Interviewer: The target is a macro domain-containing protein, or one domain of it: MASLRVFKGDITQLDVDCIVNAANSSLLGGGGVDGAIHLAGGPALLDECKSLGGCETGQAKITKGYHLKARHIIHTVGPIWHEHSPNEADQLLLSCYLNSLKLCLKKNLQTIAFPAISTGIYGFPPKRAAPLVVKNVRDFCRNHPELKEVIFCCFDIENKSLYEEALRH

The starting design is an 84-residue minibinder: MLTEEHKKMILEFMEKNGFDPEELGYAAINDESLARVFLSIYKKERNELVEKFESGKISWEEYMIEFFILYKKAYKKAEKAVKQ

In silico complex, binder last:
Amino acid sequence: MASLRVFKGDITQLDVDCIVNAANSSLLGGGGVDGAIHLAGGPALLDECKSLGGCETGQAKITKGYHLKARHIIHTVGPIWHEHSPNEADQLLLSCYLNSLKLCLKKNLQTIAFPAISTGIYGFPPKRAAPLVVKNVRDFCRNHPELKEVIFCCFDIENKSLYEEALRH
Amino acid sequence: MLTEEHKKMILEFMEKNGFDPEELGYAAINDESLARVFLSIYKKERNELVEKFESGKISWEEYMIEFFILYKKAYKKAEKAVKQ
């Protein structure tokens, strides 16, 4: 089973096969982690994103890493919390993680880093997200031994603490 | 790898706007009202920025920088609105 760990820091600096971008449905960039990834990846990343034609909530699409240390970027669109019932939002959030892991496997990639999807401007409660995500990602990794490492990359101390607690259980 | 020009631009942007590297991604937002107001303000201004870039009025560098400025300003406006 893959190593699961928490890292507090800048996802754009990680030397992994894939980093995951918390994108919006246009895939044309944004603020937050999306902005950081596009700025670090350079303008050719945005050009490839344009060719993808957007991405629906819960879905994921893959691009090259360009100027990032990571070889690929998986762009996924998390739920906007208040636009769904809690159960729907849970399922869409999980779909982001699971579809990203499946793309990683499909490309024969072994290491992946996730931001804390939807827990910022999209309003998904961080205390709800972390245990839900960790449980389902751990279950996926048990069934897919070809994955070697999953990193939960948190930018803030609250998400770091929540993911560390979730990993202890 | 980042070009030296991109690295310099990122560092200057962070210093000018007072961003902590840990704030480049998302801070967790436990207040649903804050997150909702933040998103509402951000959406209103995002479309104009996208149009400016798509029409060629601003460079890719300006587009990226303006997203960070817009994001930070929208968050501060949302904080004030919720605290009233």
């Amino acid at each position: 089973m893959a190593s699961l760990r928490v890292f507090k820091g800048d996802i754009t600096q990680l030397d992994v096969d894939c980093i995951v971008n918390a994108a919006n449905s246009s895939l044309l960039g944004g603020g937050g982690v999306d902005g950081a990834i596009h700025l670090a990846g350079g303008p050719a990343l945005l050009d490839e994103c344009k060719s993808l034609g957007g991405c629906e909530t819960g879905q994921a699409k893959i691009t090259k890493g360009y100027h990032l240390k990571a070889r690929h970027i998986i762009h996924t669109v998390g739920p906007i919390w208040h636009e769904h019932s809690p159960n729907e939002a849970d399922q869409l959030l999980l779909s982001c993680y699971l579809n990203s892991l499946k793309l990683c496997l499909k490309k024969n990639l072994q290491t992946i880093a996730f931001p804390a999807i939807s827990t910022g401007i999209y309003g998904f409660p961080p205390k709800r997200a972390a245990p839900l995500v960790v449980k389902n990602v751990r279950d996926f990794c048990r069934n897919h031994p070809e994955l070697k490492e999953v990193i939960f990359c948190c930018f803030d101390i609250e998400n770091k603490s929540l993911y560390e607690e979730a990993l202890r259980h | 790898m980042l070009t030296e020009e991109h690295k310099k631009m990122i560092l200057e942007f962070m210093e000018k706007n007072g961003f902590d590297p840990e704030e480049l991604g998302y801070a967790a937002i436990n207040d649903e009202s804050l997150a909702r107001v933040f998103l509402s303000i951000y959406k209103k201004e995002r479309n104009e920025l996208v149009e400016k870039f798509e029409s060629g009025k601003i460079s890719w560098e300006e587009y990226m920088i303006e997203f960070f400025i817009l994001y930070k300003k929208a968050y501060k406006k949302a904080e004030k609105a919720v605290k009233q």

Where do they meet?

Designer: The binder covers the target's glycine-rich loop, Gly29 to Gly32, a hydrophobic patch around Leu39 and Leu46, and the loop carrying Ile121. All structures and binding effects here are computed, not measured.

Interviewer: The first step mutates binder Ile10 to Val, Gly25 to Gln and Trp60 to Phe. What happens?

Designer: It ranks far worse than the start, which stays the reference, our running best. No reliable complex emerges. Ile10 and Trp60 both rest on target Leu39, so shrinking them may leave that patch poorly covered.

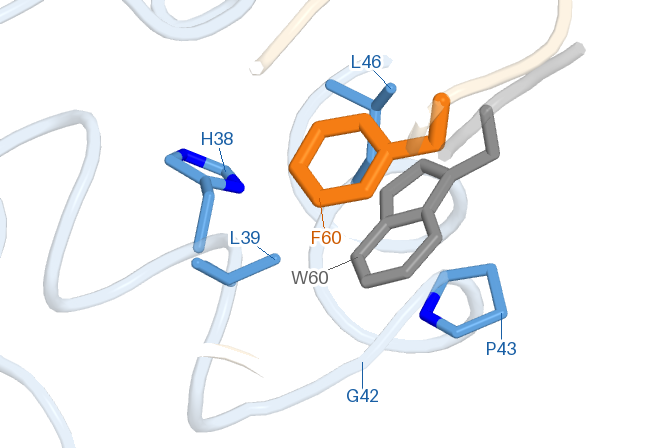
Trp60 to Phe, overlaid on the earlier pose, with the old side chain gray, the new one orange, and target residues including Leu39 and Pro43 blue. In every panel, a dashed line is a polar contact in that particular model; the description keeps to bonds found in a majority of the models.

Interviewer: And Ala35 to Gln, Ile58 to Leu and Trp60 to Phe?

Designer: That is predicted to be strongly deleterious, with no dependable placement. Trp60 is a shared suspect, but glutamine could also crowd target Gly120 and Ile121, which Ala35 only grazes.

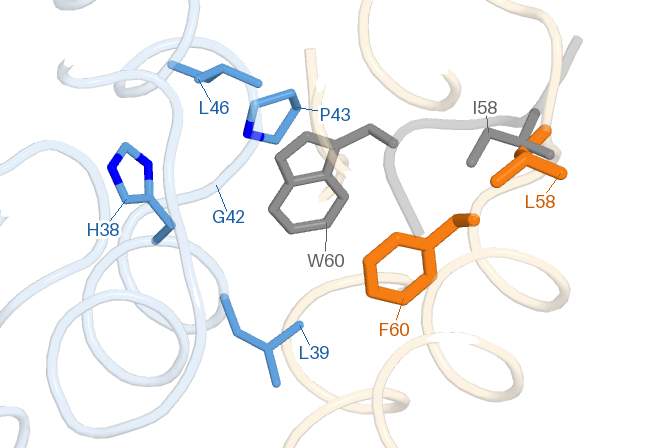
Trp60 to Phe and Ile58 to Leu on the earlier pose, with target Leu39, Pro43 and Leu46.

Interviewer: What about Ile29 to Leu with Arg36 to Leu?

Designer: The pair underperforms badly in silico. In the reference, Ile29 makes a backbone hydrogen bond with target Thr119, and Arg36 leans on target His82. The variant's pose is too uncertain to show whether either survives.

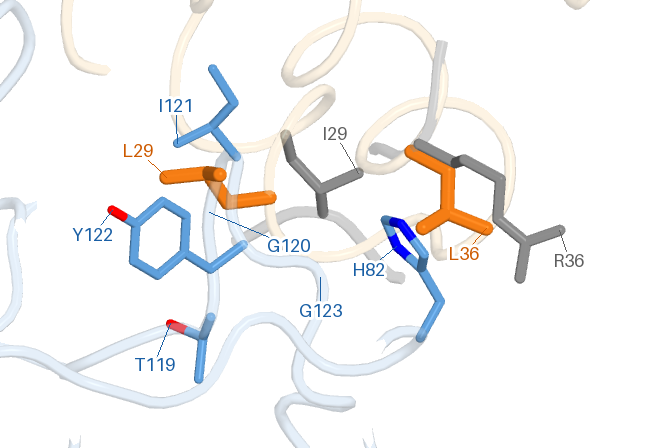
Ile29 to Leu and Arg36 to Leu on the earlier pose, with target His82, Thr119 and Gly120.

Interviewer: Leu24 to Ile and Asn30 to Gln?

Designer: They rank far worse, without convincing docking. Leu24 has no lasting contact, whereas Asn30 hydrogen-bonds to target Glu158. A longer amide may fit less well there, though neither mutation is isolated.

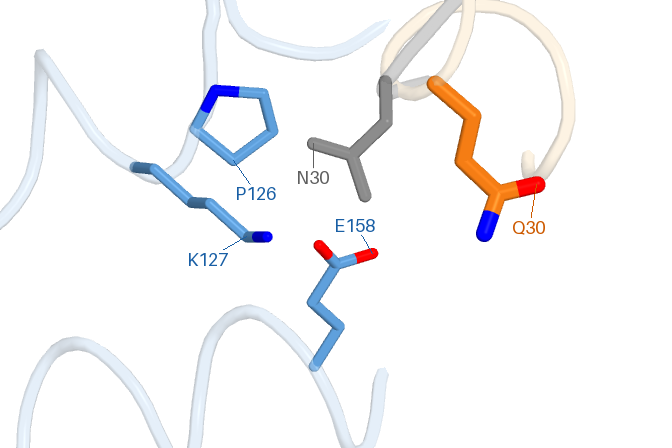
Asn30 to Gln on the earlier pose, with target Pro126 and Glu158.

Interviewer: How do Glu32 to Pro and Phe67 to Leu fare?

Designer: The variant is predicted to bind far worse, and its placement is unresolved. Proline cannot replace glutamate's side-chain hydrogen bond to target Trp81, and leucine lacks the flat ring that covers target Gly29 and Gly30. Either could matter.

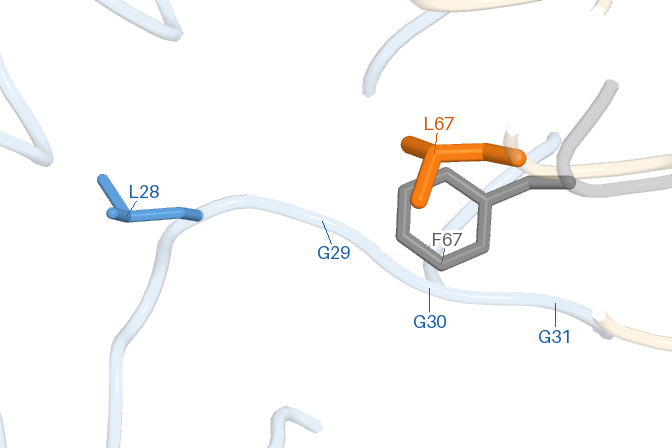
Phe67 to Leu beside target Gly29 and Gly30.

Interviewer: Thr3 to Phe, Lys73 to Glu and Glu79 to Lys?

Designer: This ranks better and becomes the reference. Thr3 only brushes target His67, while Phe3 settles against target Ala40, Gly42, Pro43 and His67. Added burial is a plausible cause, although the charge swaps, which make no steady contact, may contribute.

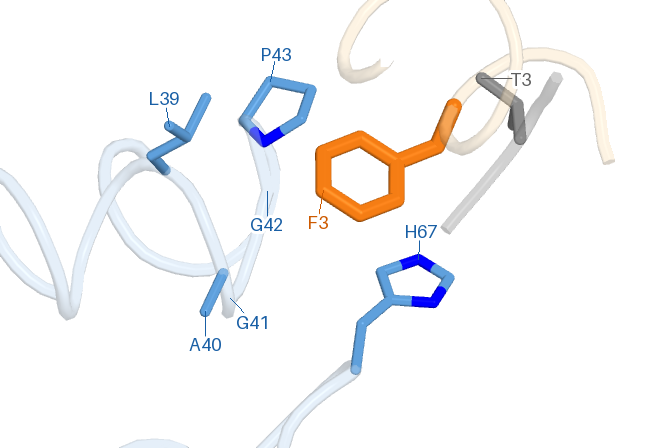
Thr3 to Phe near target Pro43 and His67, with the old binder overlaid on the new pose.

Interviewer: What of Glu22 to Met with Phe38 to Trp?

Designer: They are predicted to be beneficial, and both carry forward. Glu22 hardly reaches target Phe155; Met22 contacts target Asp10, Ala36 and Phe155. An uncharged, flexible chain probably suits this partly greasy, partly acidic spot. Trp38 keeps the contact with target Ile121, while binder Tyr26 and Ala27 lose some packing.

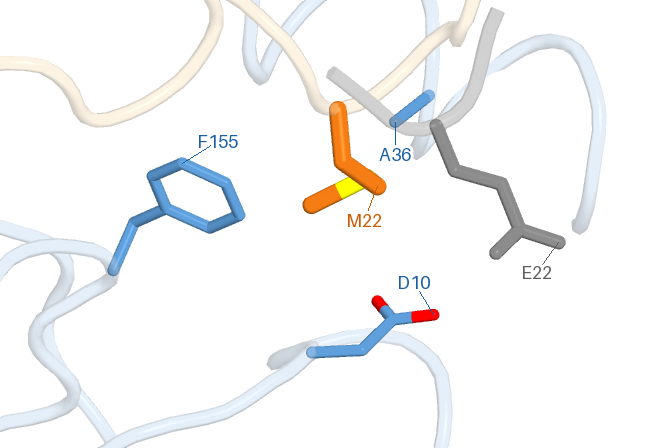
Glu22 to Met with target Asp10, Ala36 and Phe155.

Interviewer: Ile10 to Met, Met22 to Tyr and Phe68 to Tyr?

Designer: The combination ranks far worse and yields no trustworthy pose. Ile10 and Phe68 share target Leu39, and Met22 lies against target Phe155. Reshaping these hydrophobic contacts and adding hydroxyls may spoil the fit.

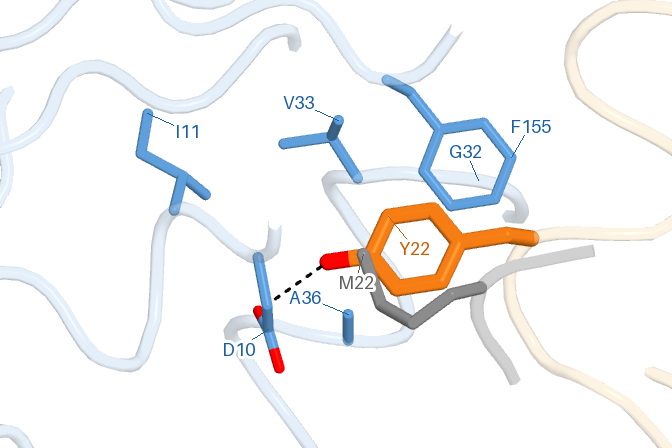
Met22 to Tyr with target Asp10, Val33, Ala36 and Phe155.

Interviewer: And Glu32 to Gln with Glu54 to Lys?

Designer: This outperforms the reference in silico and replaces it. Position 32 shifts from target Trp81 to hydrogen bonds with target His82 and the Gly123 backbone, which may explain the gain. Lys54 still touches target Leu28, and binder Tyr26 picks up target Gly120.

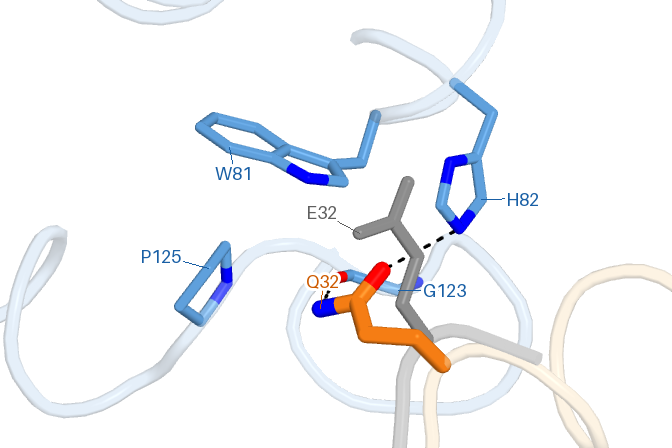
Glu32 to Gln with target Trp81, His82 and Gly123.

Interviewer: Glu23 to Ala, Glu61 to Asp and Tyr71 to Phe?

Designer: The trio is predicted to bind better, giving a new reference. Their own contacts don't explain why: position 23 stays on target Phe155, 71 stays on target Gly31 and Gly32, and 61 has no steady partner. The benefit may be indirect, since binder Tyr26 gains a hydrogen bond to the target's Ala116 backbone and binder Met64 reaches target Gly35.

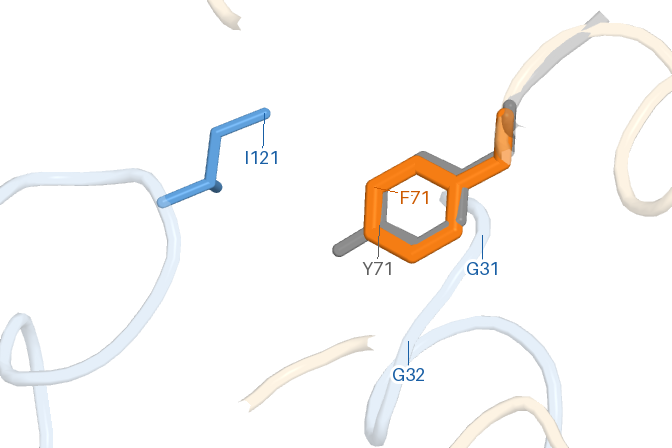
Tyr71 to Phe with target Gly31, Gly32 and Ile121.

Interviewer: What comes of Trp60 to Phe with Phe71 to Tyr?

Designer: It ranks far worse. Phe60 retains target Gly42, Pro43 and Leu46 but loses Leu39, suggesting that tryptophan's larger ring is needed to span the patch. Tyr71 keeps its packing, while binder Tyr26 loses its bond to target Ala116.

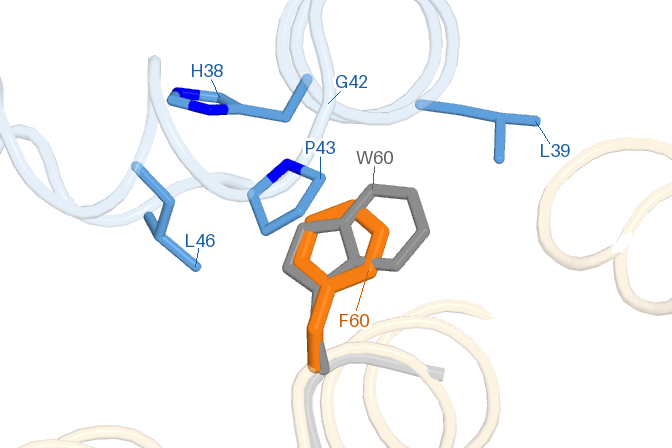
Trp60 to Phe with target Leu39, Gly42, Pro43 and Leu46.

Interviewer: Asn30 to Gln with Phe71 to Tyr?

Designer: That is predicted to be deleterious. Gln30 still hydrogen-bonds to target Glu158 but leaves target Pro126, so the shorter asparagine may be better at serving both. Tyr71 holds its contacts. Despite some new packing elsewhere, binder Met14 loses target Leu39, and the Tyr26 bond disappears again.

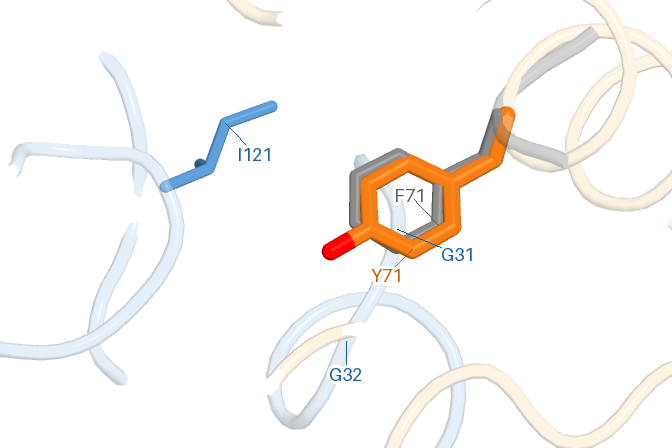
Phe71 to Tyr with target Gly31, Gly32 and Ile121.

Interviewer: Ala23 to Glu, Gly25 to Gln and Phe71 to Tyr?

Designer: Together they underperform in silico. Gln25 adds packing and a hydrogen bond to the target's Val33 backbone, and Tyr71 keeps its partners. However, Glu23 leaves target Phe155, and binder Met14, Pro21 and Met22 each lose a contact. Those losses may outweigh the new bond.

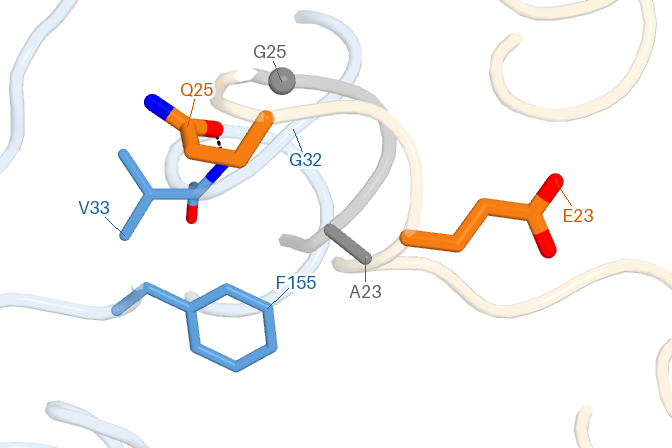
Gly25 to Gln and Ala23 to Glu with target Gly32, Val33 and Phe155.

Interviewer: How about Pro21 to Val, Tyr42 to Asp and Phe67 to Val?

Designer: This step ranks far worse, with no credible complex. All three original residues touch the target's glycine-rich loop, with Tyr42 hydrogen-bonding to its Gly31 backbone. Glycines leave backbone exposed for rings to lie on, and short side chains probably cannot cover it.

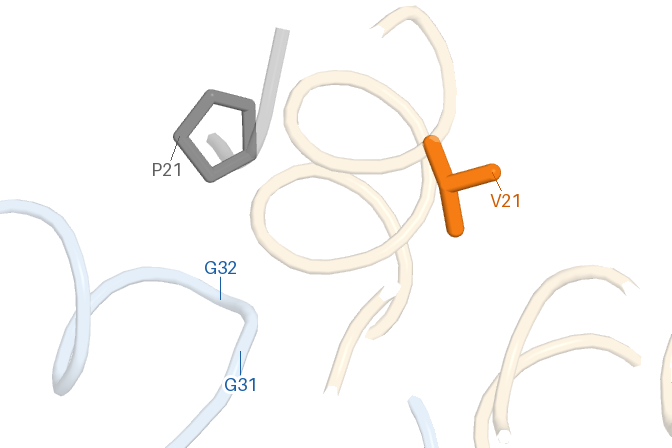
Pro21 to Val on the earlier pose, with target Gly31 and Gly32.

Interviewer: Leu39 to Phe and Phe53 to Met, on the binder?

Designer: The pair is predicted to be neutral, so the reference stands. Phe39 keeps target Ile80, Ile121 and Tyr122, while Met53 extends from target Leu46 to Leu28 and Lys50. Losing the salt bridge between binder Lys43 and target Glu83 may offset that extra packing.

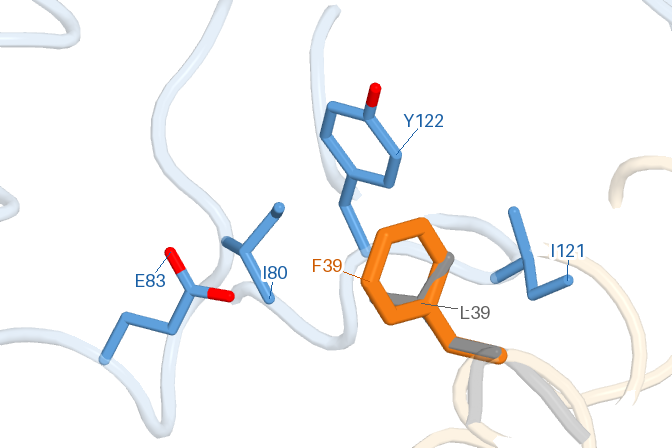
Binder Leu39 to Phe with target Ile80, Glu83, Ile121 and Tyr122.

Interviewer: Ile41 to Leu with Phe71 to Tyr?

Designer: It ranks about the same and is not kept. Position 41 makes no lasting contact, and Tyr71 stays on target Gly31 and Gly32. Binder Tyr26 and Met64 lose their links to target Ala116 and Gly35, apparently at little cost. This suggests that the companion mutations drove the earlier declines involving Tyr71.

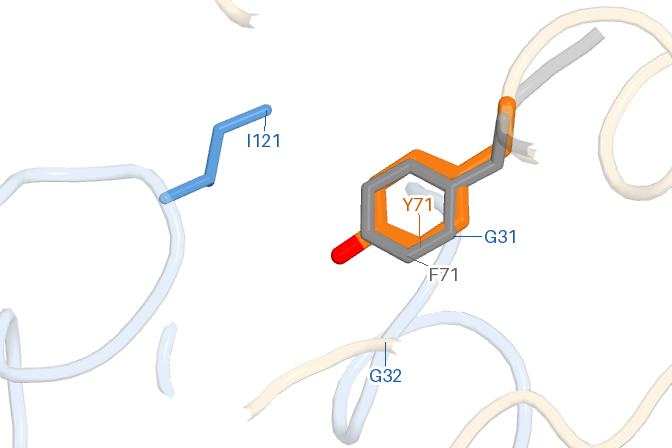
Phe71 to Tyr beside target Gly31, Gly32 and Ile121.

Interviewer: Which design is best overall?

Designer: The reference from step ten, which ranks far better than the start and has a confidently predicted interface: MLFEEHKKMILEFMEKNGFDPMALGYAAINDQSLARVWLSIYKKERNELVEKFKSGKISWDEYMIEFFILFKEAYKKAKKAVKQ

It carries Phe3, Met22, Ala23, Gln32, Trp38, Lys54, Asp61, Phe71, Glu73 and Lys79. The Gln32 hydrogen bonds do not appear in its final model, so their role is uncertain.

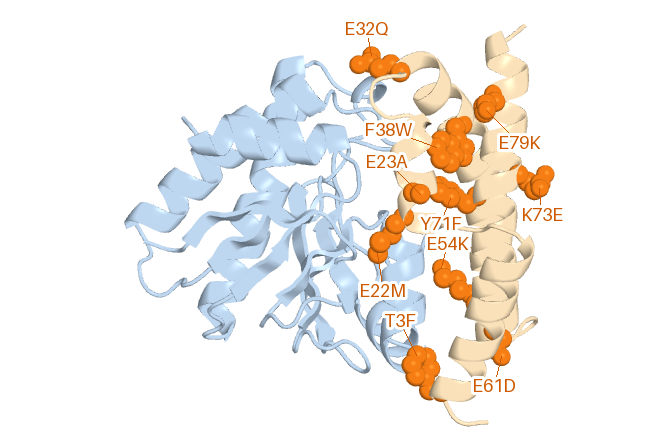
The final complex, target pale blue and binder pale orange, with side chains that differ from the start as orange spheres.

Interviewer: What does this target want from a binder?

Designer: The predictions favor broad hydrophobic coverage. Binder Trp60, Phe3, Ile10, Met64 and Phe68 cover the region around target Leu39 and Pro43. Aromatic rings at binder 42, 67 and 71 line the glycine-rich loop, while Met22 and Ala23 offer uncharged surfaces to target Phe155. Binder Asn30 supplies a short amide for target Glu158, and binder positions 39 and 53 appear to tolerate other hydrophobic residues.

They argue against shrinking Trp60, removing the rings at 42 and 67, lengthening Asn30, or placing acids at 22 and 23. Since the mutations come in groups, each single-position preference remains an inference.